# Antibody Fv substitutions against a Polynucleobacter cupin domain-containing protein

Target sequence: MDQEIFKLALLEKGLPEPILIERKAGQMGEHSHPFEANALILDGNITLTIDGFSTQYNPGDVFHLLPHIKHSESYGPQGVQYLVSRKEAKN

Starting Fv, numbered sequentially along each chain: VH: EVQLVESGGGLVQPGGSLRLSCAASGFTFSDYLMNWVRQAPGKGLEWVSYISRRSIVIYYADSVKGRFTISRDNAKNSLYLQMNSLRAEDTAVYYCARDLEFDDGYSIQGTIGYWGQGTLVTVSS VL: DIVMTQSPLSLPVTPGEPASISCRSSQSLFASDDYSILDWYLQKPGQSPQLLIYLRSNRASGVPDRFSGSGSGTDFTLKISRVEAEDVGVYYCMQFSGKHTFGQGTRLEIK

A model of the two together, with the target as the first chain:
């Protein structure tokens, strides 16, 4: 997915403007967060593991995580850069 | 010591072009996201553009998109802004700016940590 | 685009007194419970801007602890516990969700 198309899709869905995240090569253990995440991979790669199922996301791929979904992350040898819209879960 | 030195400003007619340069020293230039920010005389700050370390992630303000091109040469420790189709409202001091260094778990990019002294661009008939 | 609105735009302060500057965004700047996508900058007379506070409440290196940032969602505040003469200048908030946007600036002056 193109960067501009991703930003337009966020706008159409009323989702927040995205922020830029960079992770170096490595991993992050199982966790969850109270926000919805919609992400577009720009450089490198990230692998998400949810309930024992792993999916690798490469440049141009998108991922979506609902609030409170437990997941772990690993980052490729060049790390990863991605845009992510983070919508706070309703109080 | 982080140093950012802008050059290439001057007087230009509307519709003209200028290329700004920023010479960086005192840090590993290729490790940082770089920005251009401008300030019209007597006015507030306006972000113009940024470029990622590998030139893969590039953003522009709507006011300059399609007319300005940000680029970098990591071998020369240099940041550039090619400005085409210049308008009177582009008159400003242009700052070269470097993002804040991250070494923590935040990973969030976009904070501007260091600023050059600026170069003046005047677009006038 | 996210609009950043500062108030007041002019802030005369007696030395030694506290000061407070408000910044509101047109959309939430949420990043996590700990962080908002909101920075504060100071431009002293005749100087380039300098970073004061990043990600809502983190002081940049060399910034005195009399400066503090707080807020959440769309409402943010920069506080100076005791204004000193060197604090004169224009204070800007900035957001960086998507495209970077500055507030209009707040001119702090000694009266």
């Amino acid at each position: 997915m193109d960067q501009e198309i991703f930003k337009l899709a966020l706008l159409e869905k009323g989702l927040p403007e995205p922020i830029l995240i960079e992770r170096k090569a490595g991993q992050m253990g199982e966790h969850s967060h109270p926000f919805e995440a919609n992400a577009l991979i720009l450089d490198g790669n990230i692998t998400l593991t949810i309930d024992g199922f792993s999916t690798q996301y490469n440049p141009g791929d998108v991922f979506h995580l609902l609030p409170h979904i437990k997941h772990s992350e690993s980052y490729g040898p060049q790390g990863v850069q991605y845009l992510v819209s983070r919508k706070e879960a309703k109080n | 010591e982080v140093q950012l030195v802008e050059s290439g400003g001057g007087l230009v007619q509307p519709g003209g072009s200028l290329r700004l340069s920023c010479a960086a020293s005192g840090f590993t230039f290729s490790d940082y996201l770089m920005n251009w920010v401008r300030q019209a005389p007597g006015k507030g700050l306006e972000w113009v553009s940024y470029i990622s370390r590998r030139s893969i992630v590039i953003y522009y303000a709507d006011s300059v998109k399609g007319r300005f091109t940000i680029s970098r040469d990591n071998a020369k420790n240099s940041l550039y802004l090619q400005m085409n189709s210049l308008r009177a409202e582009d008159t400003a001091v242009y700052y070269c700016a470097r993002d804040l260094e991250f070494d923590d778990g935040y990973s969030i990019q976009g904070t501007i940590g260091y600023w050059g002294q600026g170069t003046l661009v005047t677009v006038s008939s | 685009d996210i609009v950043m609105t500062q108030s007041p735009l002019s802030l005369p302060v007696t030395p030694g007194e506290p000061a407070s500057i408000s910044c509101r965004s047109s959309q939430s700047l949420f990043a996590s419970d700990d962080y908002s996508i909101l920075d504060w900058y100071l431009q002293k007379p005749g100087q380039s801007p300098q970073l004061l506070i990043y990600l809502r409440s983190n002081r940049a290196s060399g910034v005195p602890d009399r400066f503090s940032g707080s807020g959440s969602g769309t409402d943010f505040t920069l506080k100076i516990s005791r204004v000193e003469a060197e604090d004169v200048g224009v204070y800007y908030c900035m957001q960086f969700s998507g495209k970077h946007t500055f507030g209009q600036g707040t001119r702090l002056e000694i009266k």

All structures and effects described here come from computation, not from experiment.

## Heavy-chain Y106E

The predicted grip of the Y106E variant on the target tightens. In CDR-H3, Tyr106 has no persistent target contact, whereas Glu106 forms a salt bridge with target Arg86. This charge pairing probably explains the gain, and the candidate becomes the reference.

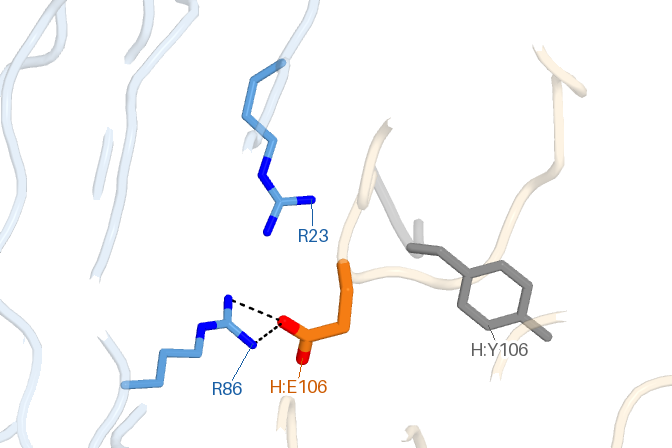
Heavy-chain Y106E near target Arg23 and Arg86, with the old side chain gray, the new one orange and target residues blue. Each close-up shows one of several predicted models, with close polar atoms joined by dashes; only those that persist from model to model count as bonds in the text.

## Heavy-chain Y50R

The computed binding call for Y50R is a large loss. Tyr50 in CDR-H2 rests against target Leu20, and the arginine variant cannot be placed reliably. A charged group is probably a poor neighbor for this nonpolar side chain. Tyr50 stays.

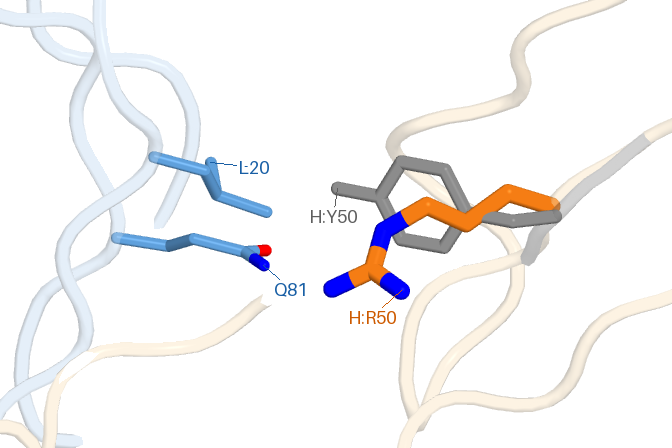
Heavy-chain Y50R, overlaid on the earlier pose, with target Leu20 and Gln81.

## Heavy-chain S107Q + light-chain I37R

The S107Q + I37R variant is predicted to bind far less avidly than the reference. Heavy-chain Ser107 pairs backbone to backbone with target Glu22, and light-chain Ile37 in CDR-L1 packs against target Ile19. The variant's binding mode is uncertain. Either longer side chain might disturb the fit, and neither is kept.

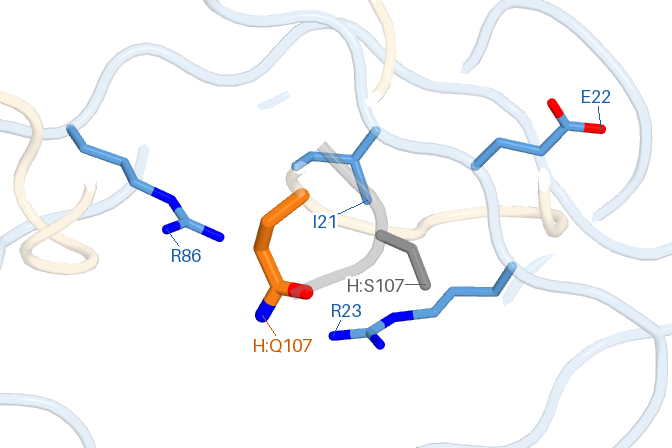
Heavy-chain S107Q, overlaid on the earlier pose, with target Ile21, Glu22, Arg23 and Arg86.

## Heavy-chain R54L + E106Y

R54L + E106Y probably brings a large loss in predicted affinity. It removes the charges behind two salt bridges, from Arg54 in CDR-H2 to target Asp43 and from Glu106 to target Arg86, and no dependable complex emerges. Both may matter, although only position 106 has been varied alone. The reference stands.

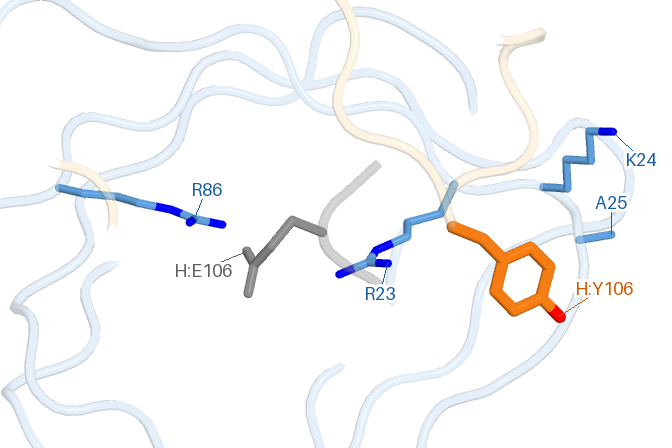
Heavy-chain E106Y, overlaid on the earlier pose, with target Arg23, Lys24 and Arg86.

## Heavy-chain R53D + light-chain A31G

With R53D + A31G, the modelled grip tightens. In CDR-H2, heavy-chain Arg53 forms a salt bridge with target Glu22; Asp53 instead hydrogen-bonds to target Gln81 while placing a like charge near Glu22. Light-chain Gly31 preserves the backbone hydrogen bond from Ala31 to target Arg86.

Elsewhere in CDR-L1, Tyr35 gains a hydrogen bond to target Arg86, and Asp33 exchanges an unfavorable approach to target Glu88 for packing against Pro34. Heavy-chain Tyr59 shifts from target Leu83 to a hydrogen bond with Lys7. These adjustments may outweigh the lost salt bridge, but neither substitution can be credited alone. Both enter the reference.

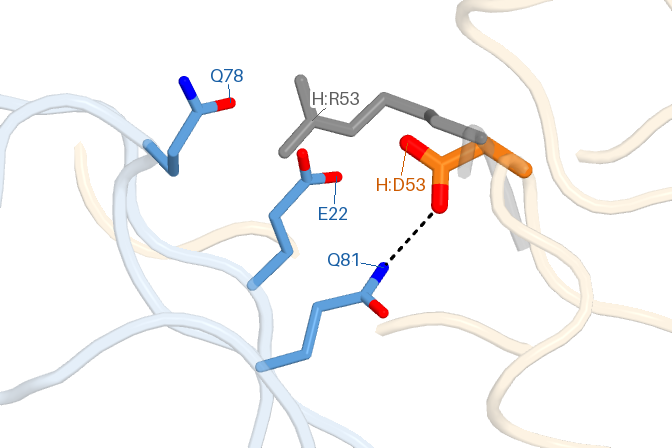
Heavy-chain R53D with target Glu22, Gln78 and Gln81.

## Heavy-chain S107T

The predicted binding call for S107T is essentially no change. Thr107 retains the backbone pairing with target Glu22, although packing against that residue lapses, as does the contact of light-chain Asp33 with target Pro34. Either small side chain seems compatible with the pairing. The reference keeps Ser107.

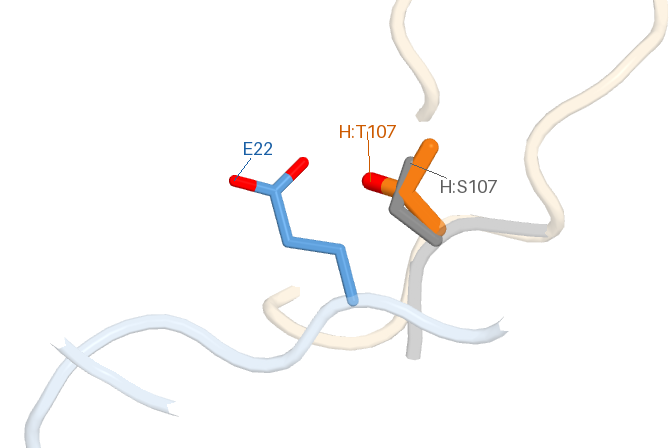
Heavy-chain S107T with target Glu22.

## Heavy-chain R54Y + I56N

The R54Y + I56N variant is expected to bind less avidly than the reference. Arg54 engages target Asp43 by a salt bridge and Gln78 by a hydrogen bond, whereas Tyr54 finds no lasting partner. Asn56 trades the packing of Ile56 against target Asp43 for hydrogen bonds to Gln3 and Gln81, and heavy-chain Val57 leaves target Leu42. The new bonds apparently fail to compensate, and the pair is dropped.

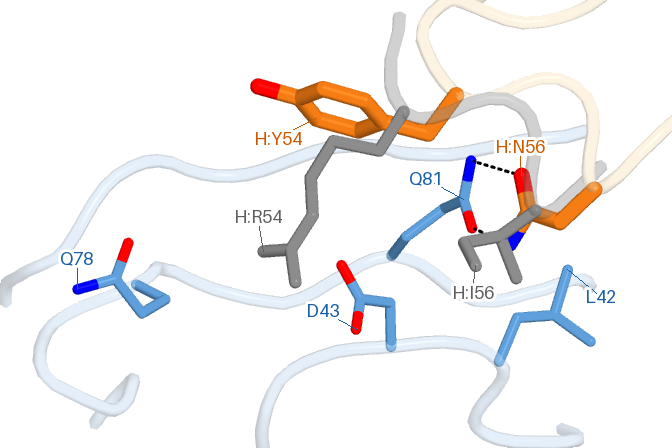
Heavy-chain R54Y + I56N with target Leu42, Asp43, Gln78 and Gln81.

## Light-chain I37L

For I37L, the prediction is a probable large loss in affinity. Ile37 lies against target Ile19, and the leucine variant has no well-defined placement. Since both residues are hydrophobic and equal in size, branching may matter, but the contacts do not explain so large an effect. Ile37 remains.

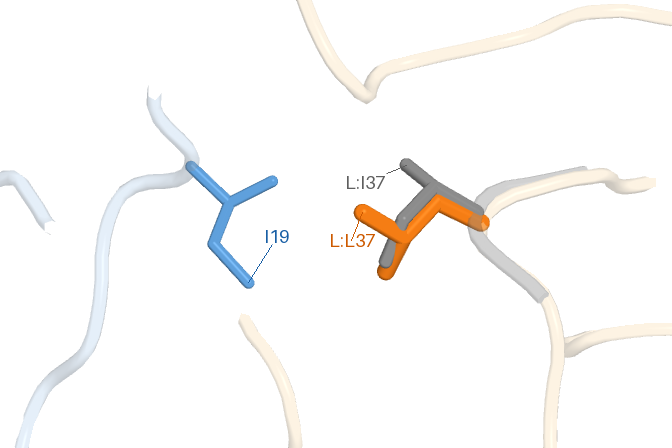
Light-chain I37L, overlaid on the earlier pose, with target Ile19.

## Light-chain G31E

The computed grip of the G31E variant loosens sharply. The backbone hydrogen bond from Gly31 to target Arg86 disappears, Glu31 only grazes target Glu88, and light-chain Asp33 leaves target Pro34. Alanine and glycine both support that bond, so added bulk or charge repulsion may displace the loop. Gly31 is retained.

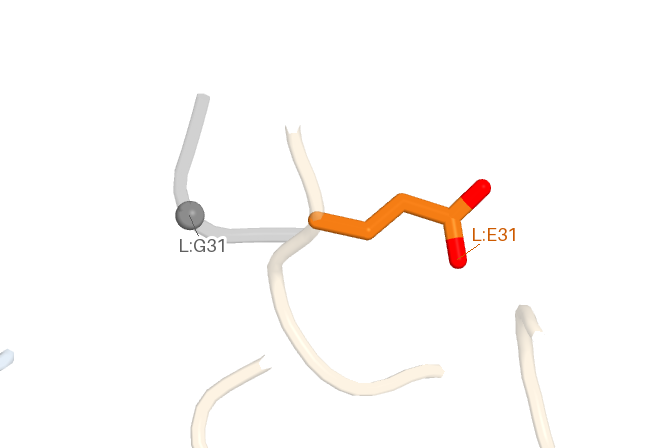
Light-chain G31E, with no target residue close enough to be drawn.

## Light-chain F30G

The modelled binding call for F30G is a large loss. The Phe30 ring in CDR-L1 packs against target Phe35, Arg86 and Glu88, and the glycine variant's position on the target is unresolved. Removing the ring probably takes away an anchor and makes the loop more flexible. Phe30 stays.

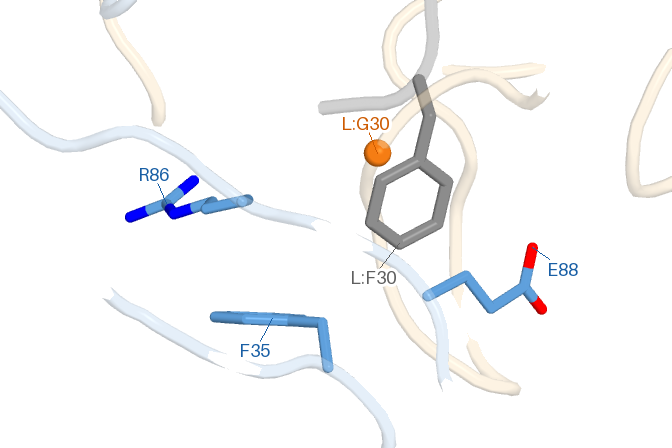
Light-chain F30G with target Phe35, Arg86 and Glu88.

## Heavy-chain D53L + E106A

The D53L + E106A variant is predicted to bind much less avidly than the reference. Asp53 hydrogen-bonds to target Gln81, while Glu106 by now packs against target Ile21 and Arg23 and forms salt bridges with Arg23 and Arg86. No trustworthy complex is obtained, plausibly because nonpolar side chains cannot supply these polar bonds. Both substitutions are discarded.

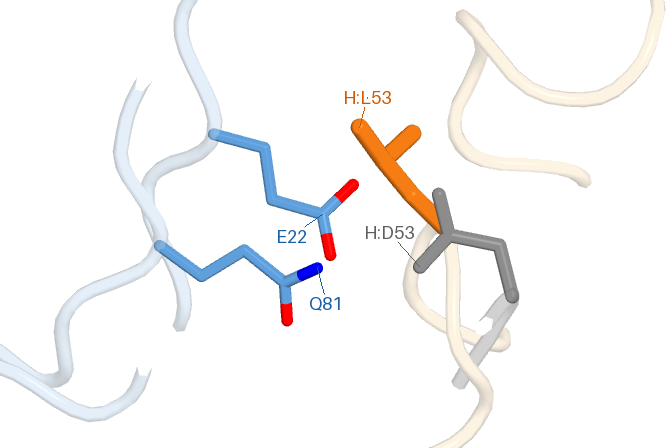
Heavy-chain D53L with target Glu22 and Gln81.

## Heavy-chain E106Y + light-chain S97N

E106Y + S97N probably causes a steep fall in predicted affinity. Heavy-chain Glu106 pairs with target Arg23 and Arg86, whereas light-chain Ser97 in CDR-L3 only brushes target Glu17, Pro18 and Ile19. The variant does not dock convincingly. Losing the glutamate is the likelier cause, given the first candidate, although Asn97 may contribute. Neither is adopted.

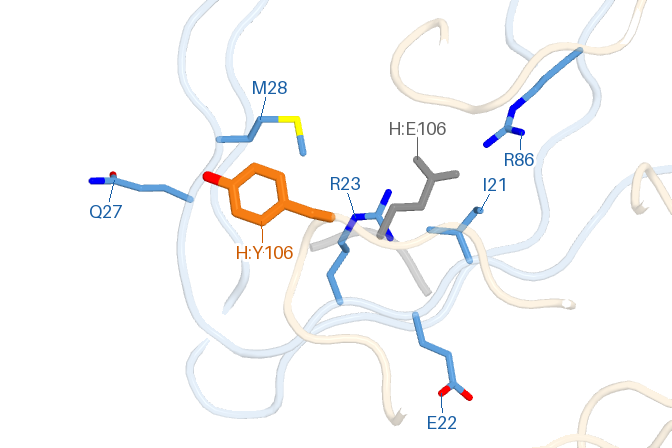
Heavy-chain E106Y with target Ile21, Arg23 and Arg86.

## Heavy-chain I58N + light-chain S97H

With I58N + S97H, the predicted grip loosens greatly. Heavy-chain Ile58 in CDR-H2 has only marginal contact with target Gln3, as does light-chain Ser97 with target residues 17–19. The variant's orientation is uncertain, and such slight contacts do not explain the loss. The reference is unchanged.

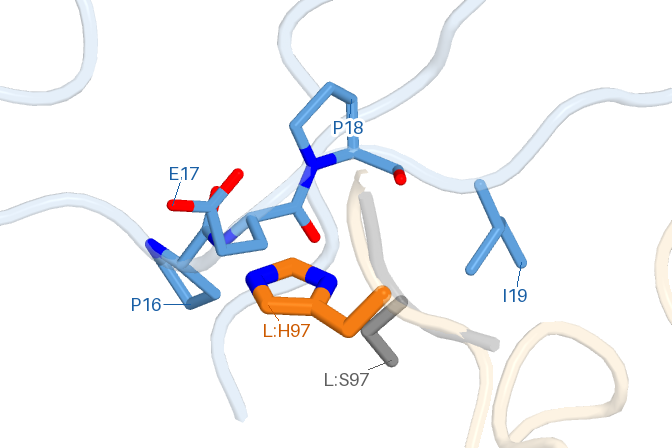
Light-chain S97H, overlaid on the earlier pose, with target Glu17, Pro18 and Ile19.

## Heavy-chain S107T + Q109Y

The computed binding call for S107T + Q109Y is a large gain. Thr107 preserves the backbone pairing with target Glu22. Also in CDR-H3, Tyr109 keeps the backbone pairing of Gln109 with target Leu20 and its packing against Leu20 and Glu22, and adds a hydrogen bond to Glu22.

Nearby, heavy-chain Ile56 moves from target Asp43 to Leu42 and gains a backbone hydrogen bond to Gln3. Heavy-chain Val57 moves from target Leu42 to Leu83, and Tyr59 loses its hydrogen bond to target Lys7. Because S107T alone was neutral, the tyrosine probably drives the gain. Both enter the reference.

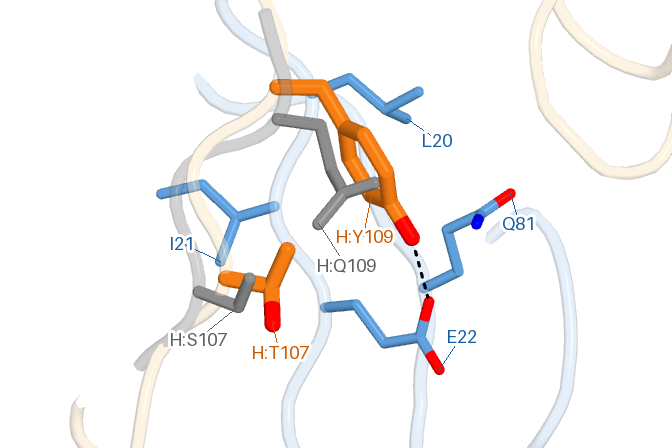
Heavy-chain S107T + Q109Y with target Leu20, Ile21, Glu22 and Gln81.

## Heavy-chain Y59R + light-chain G98S

The Y59R + G98S variant is expected to bind less avidly than the reference. In CDR-H2, heavy-chain Tyr59 packs against target Lys7; Arg59 bonds with target Gln3 and Glu4 but brings positive charge near that lysine. In CDR-L3, light-chain Ser98 replaces the backbone pairing of Gly98 and target Pro18 with a hydrogen bond to target Glu17. Heavy-chain Asp103 also loses its salt bridge to target Lys24. These costs may exceed the new bonds' value, and neither substitution is kept.

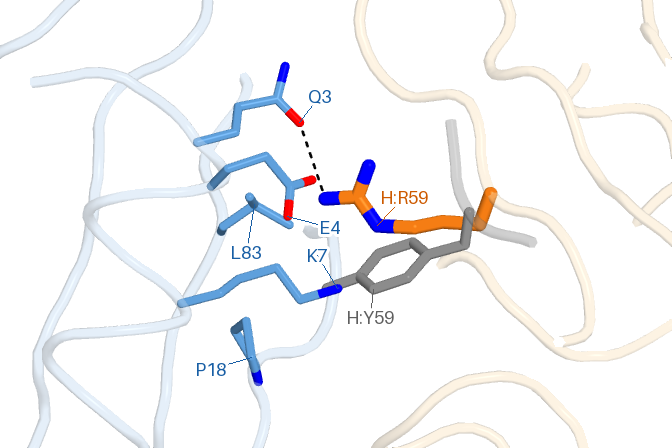
Heavy-chain Y59R with target Gln3, Glu4 and Lys7.

## Heavy-chain Y109A

For Y109A, a large loss in predicted affinity is probable. Ala109 still pairs with the target Leu20 backbone and touches Leu20 and Glu22, but the hydrogen bond to Glu22 is gone. Heavy-chain Ile56 also slips from target Gln3 and Leu42 back to Asp43. The tyrosine side chain thus appears to add much beyond the backbone pairing, and it stays.

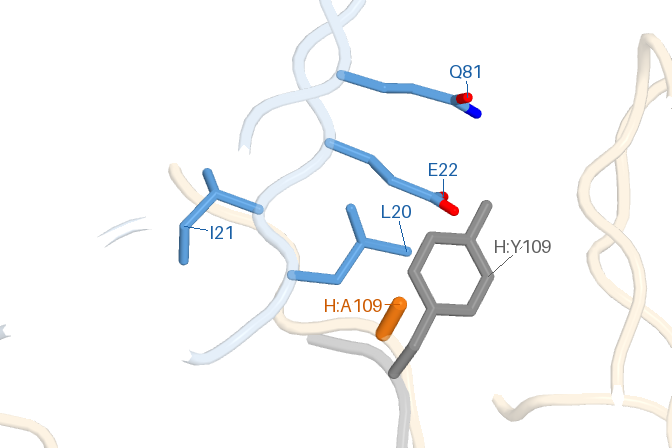
Heavy-chain Y109A with target Leu20, Ile21, Glu22 and Gln81.

## Heavy-chain D103E + Y109Q

The modelled grip of the D103E + Y109Q variant loosens considerably. In CDR-H3, Asp103 forms a salt bridge with target Lys24, which Glu103 fails to maintain despite its identical charge. Gln109 keeps its contacts with target Leu20 and hydrogen-bonds to Glu22 and Gln81, but no longer packs against Glu22. Heavy-chain Asp53 loses its bond to target Gln81. Hydrogen bonding may not make up for the ring, although D103E confounds that inference. The reference stands.

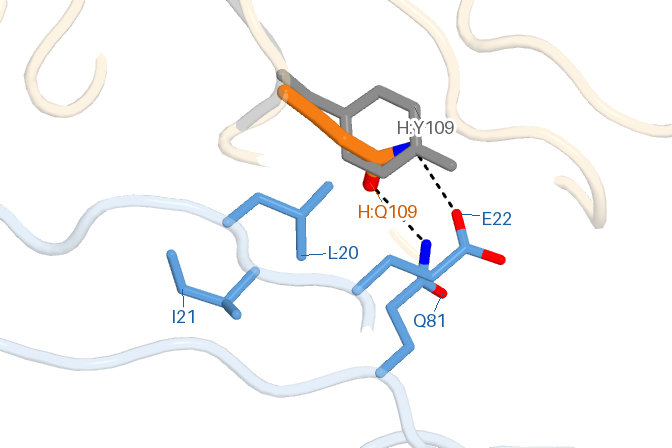
Heavy-chain Y109Q with target Leu20, Ile21, Glu22 and Gln81.

## Final design and target preferences

The best design carries heavy-chain R53D + Y106E + S107T + Q109Y and light-chain A31G. It is predicted to bind far better than the starting Fv, with a confidently modelled interface.

Final sequence: VH: EVQLVESGGGLVQPGGSLRLSCAASGFTFSDYLMNWVRQAPGKGLEWVSYISDRSIVIYYADSVKGRFTISRDNAKNSLYLQMNSLRAEDTAVYYCARDLEFDDGETIYGTIGYWGQGTLVTVSS VL: DIVMTQSPLSLPVTPGEPASISCRSSQSLFGSDDYSILDWYLQKPGQSPQLLIYLRSNRASGVPDRFSGSGSGTDFTLKISRVEAEDVGVYYCMQFSGKHTFGQGTRLEIK

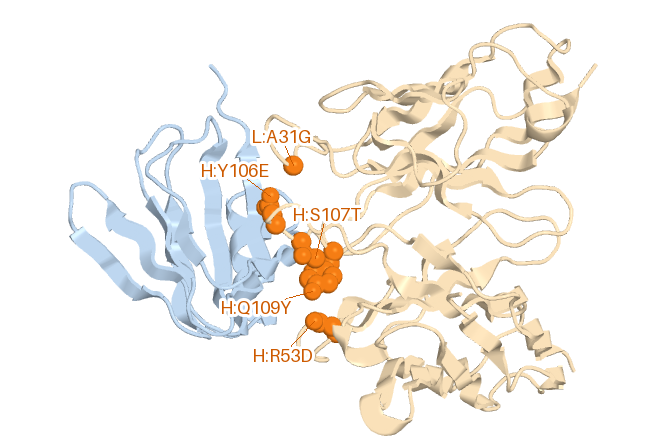
The final complex, with the target pale blue, the Fv pale orange and side chains that differ from the start as orange spheres.

The predictions favor backbone pairing along target residues 18–22, supplied by light-chain Gly98 and heavy-chain positions 107 and 109. Serine or threonine suits 107, and tyrosine suits 109, where it both packs and hydrogen-bonds. Heavy-chain Glu106 is favored beside target Arg23 and Arg86. Heavy-chain Arg54 and Asp103 also pair with opposite charges, target Asp43 and Lys24, although neither was varied alone. Heavy-chain Asp53, which bonds to target Gln81, is supported only together with light-chain Gly31.

For packing, the predictions favor light-chain Phe30 against target Phe35, light-chain Ile37 against target Ile19 and tyrosine at heavy-chain 50, with a small residue at light-chain 31. They disfavor removing the rings at light-chain 30 or heavy-chain 109, and introducing arginine at heavy-chain 50 or glutamate at light-chain 31. Even conservative exchanges, such as light-chain I37L, can carry a large predicted cost.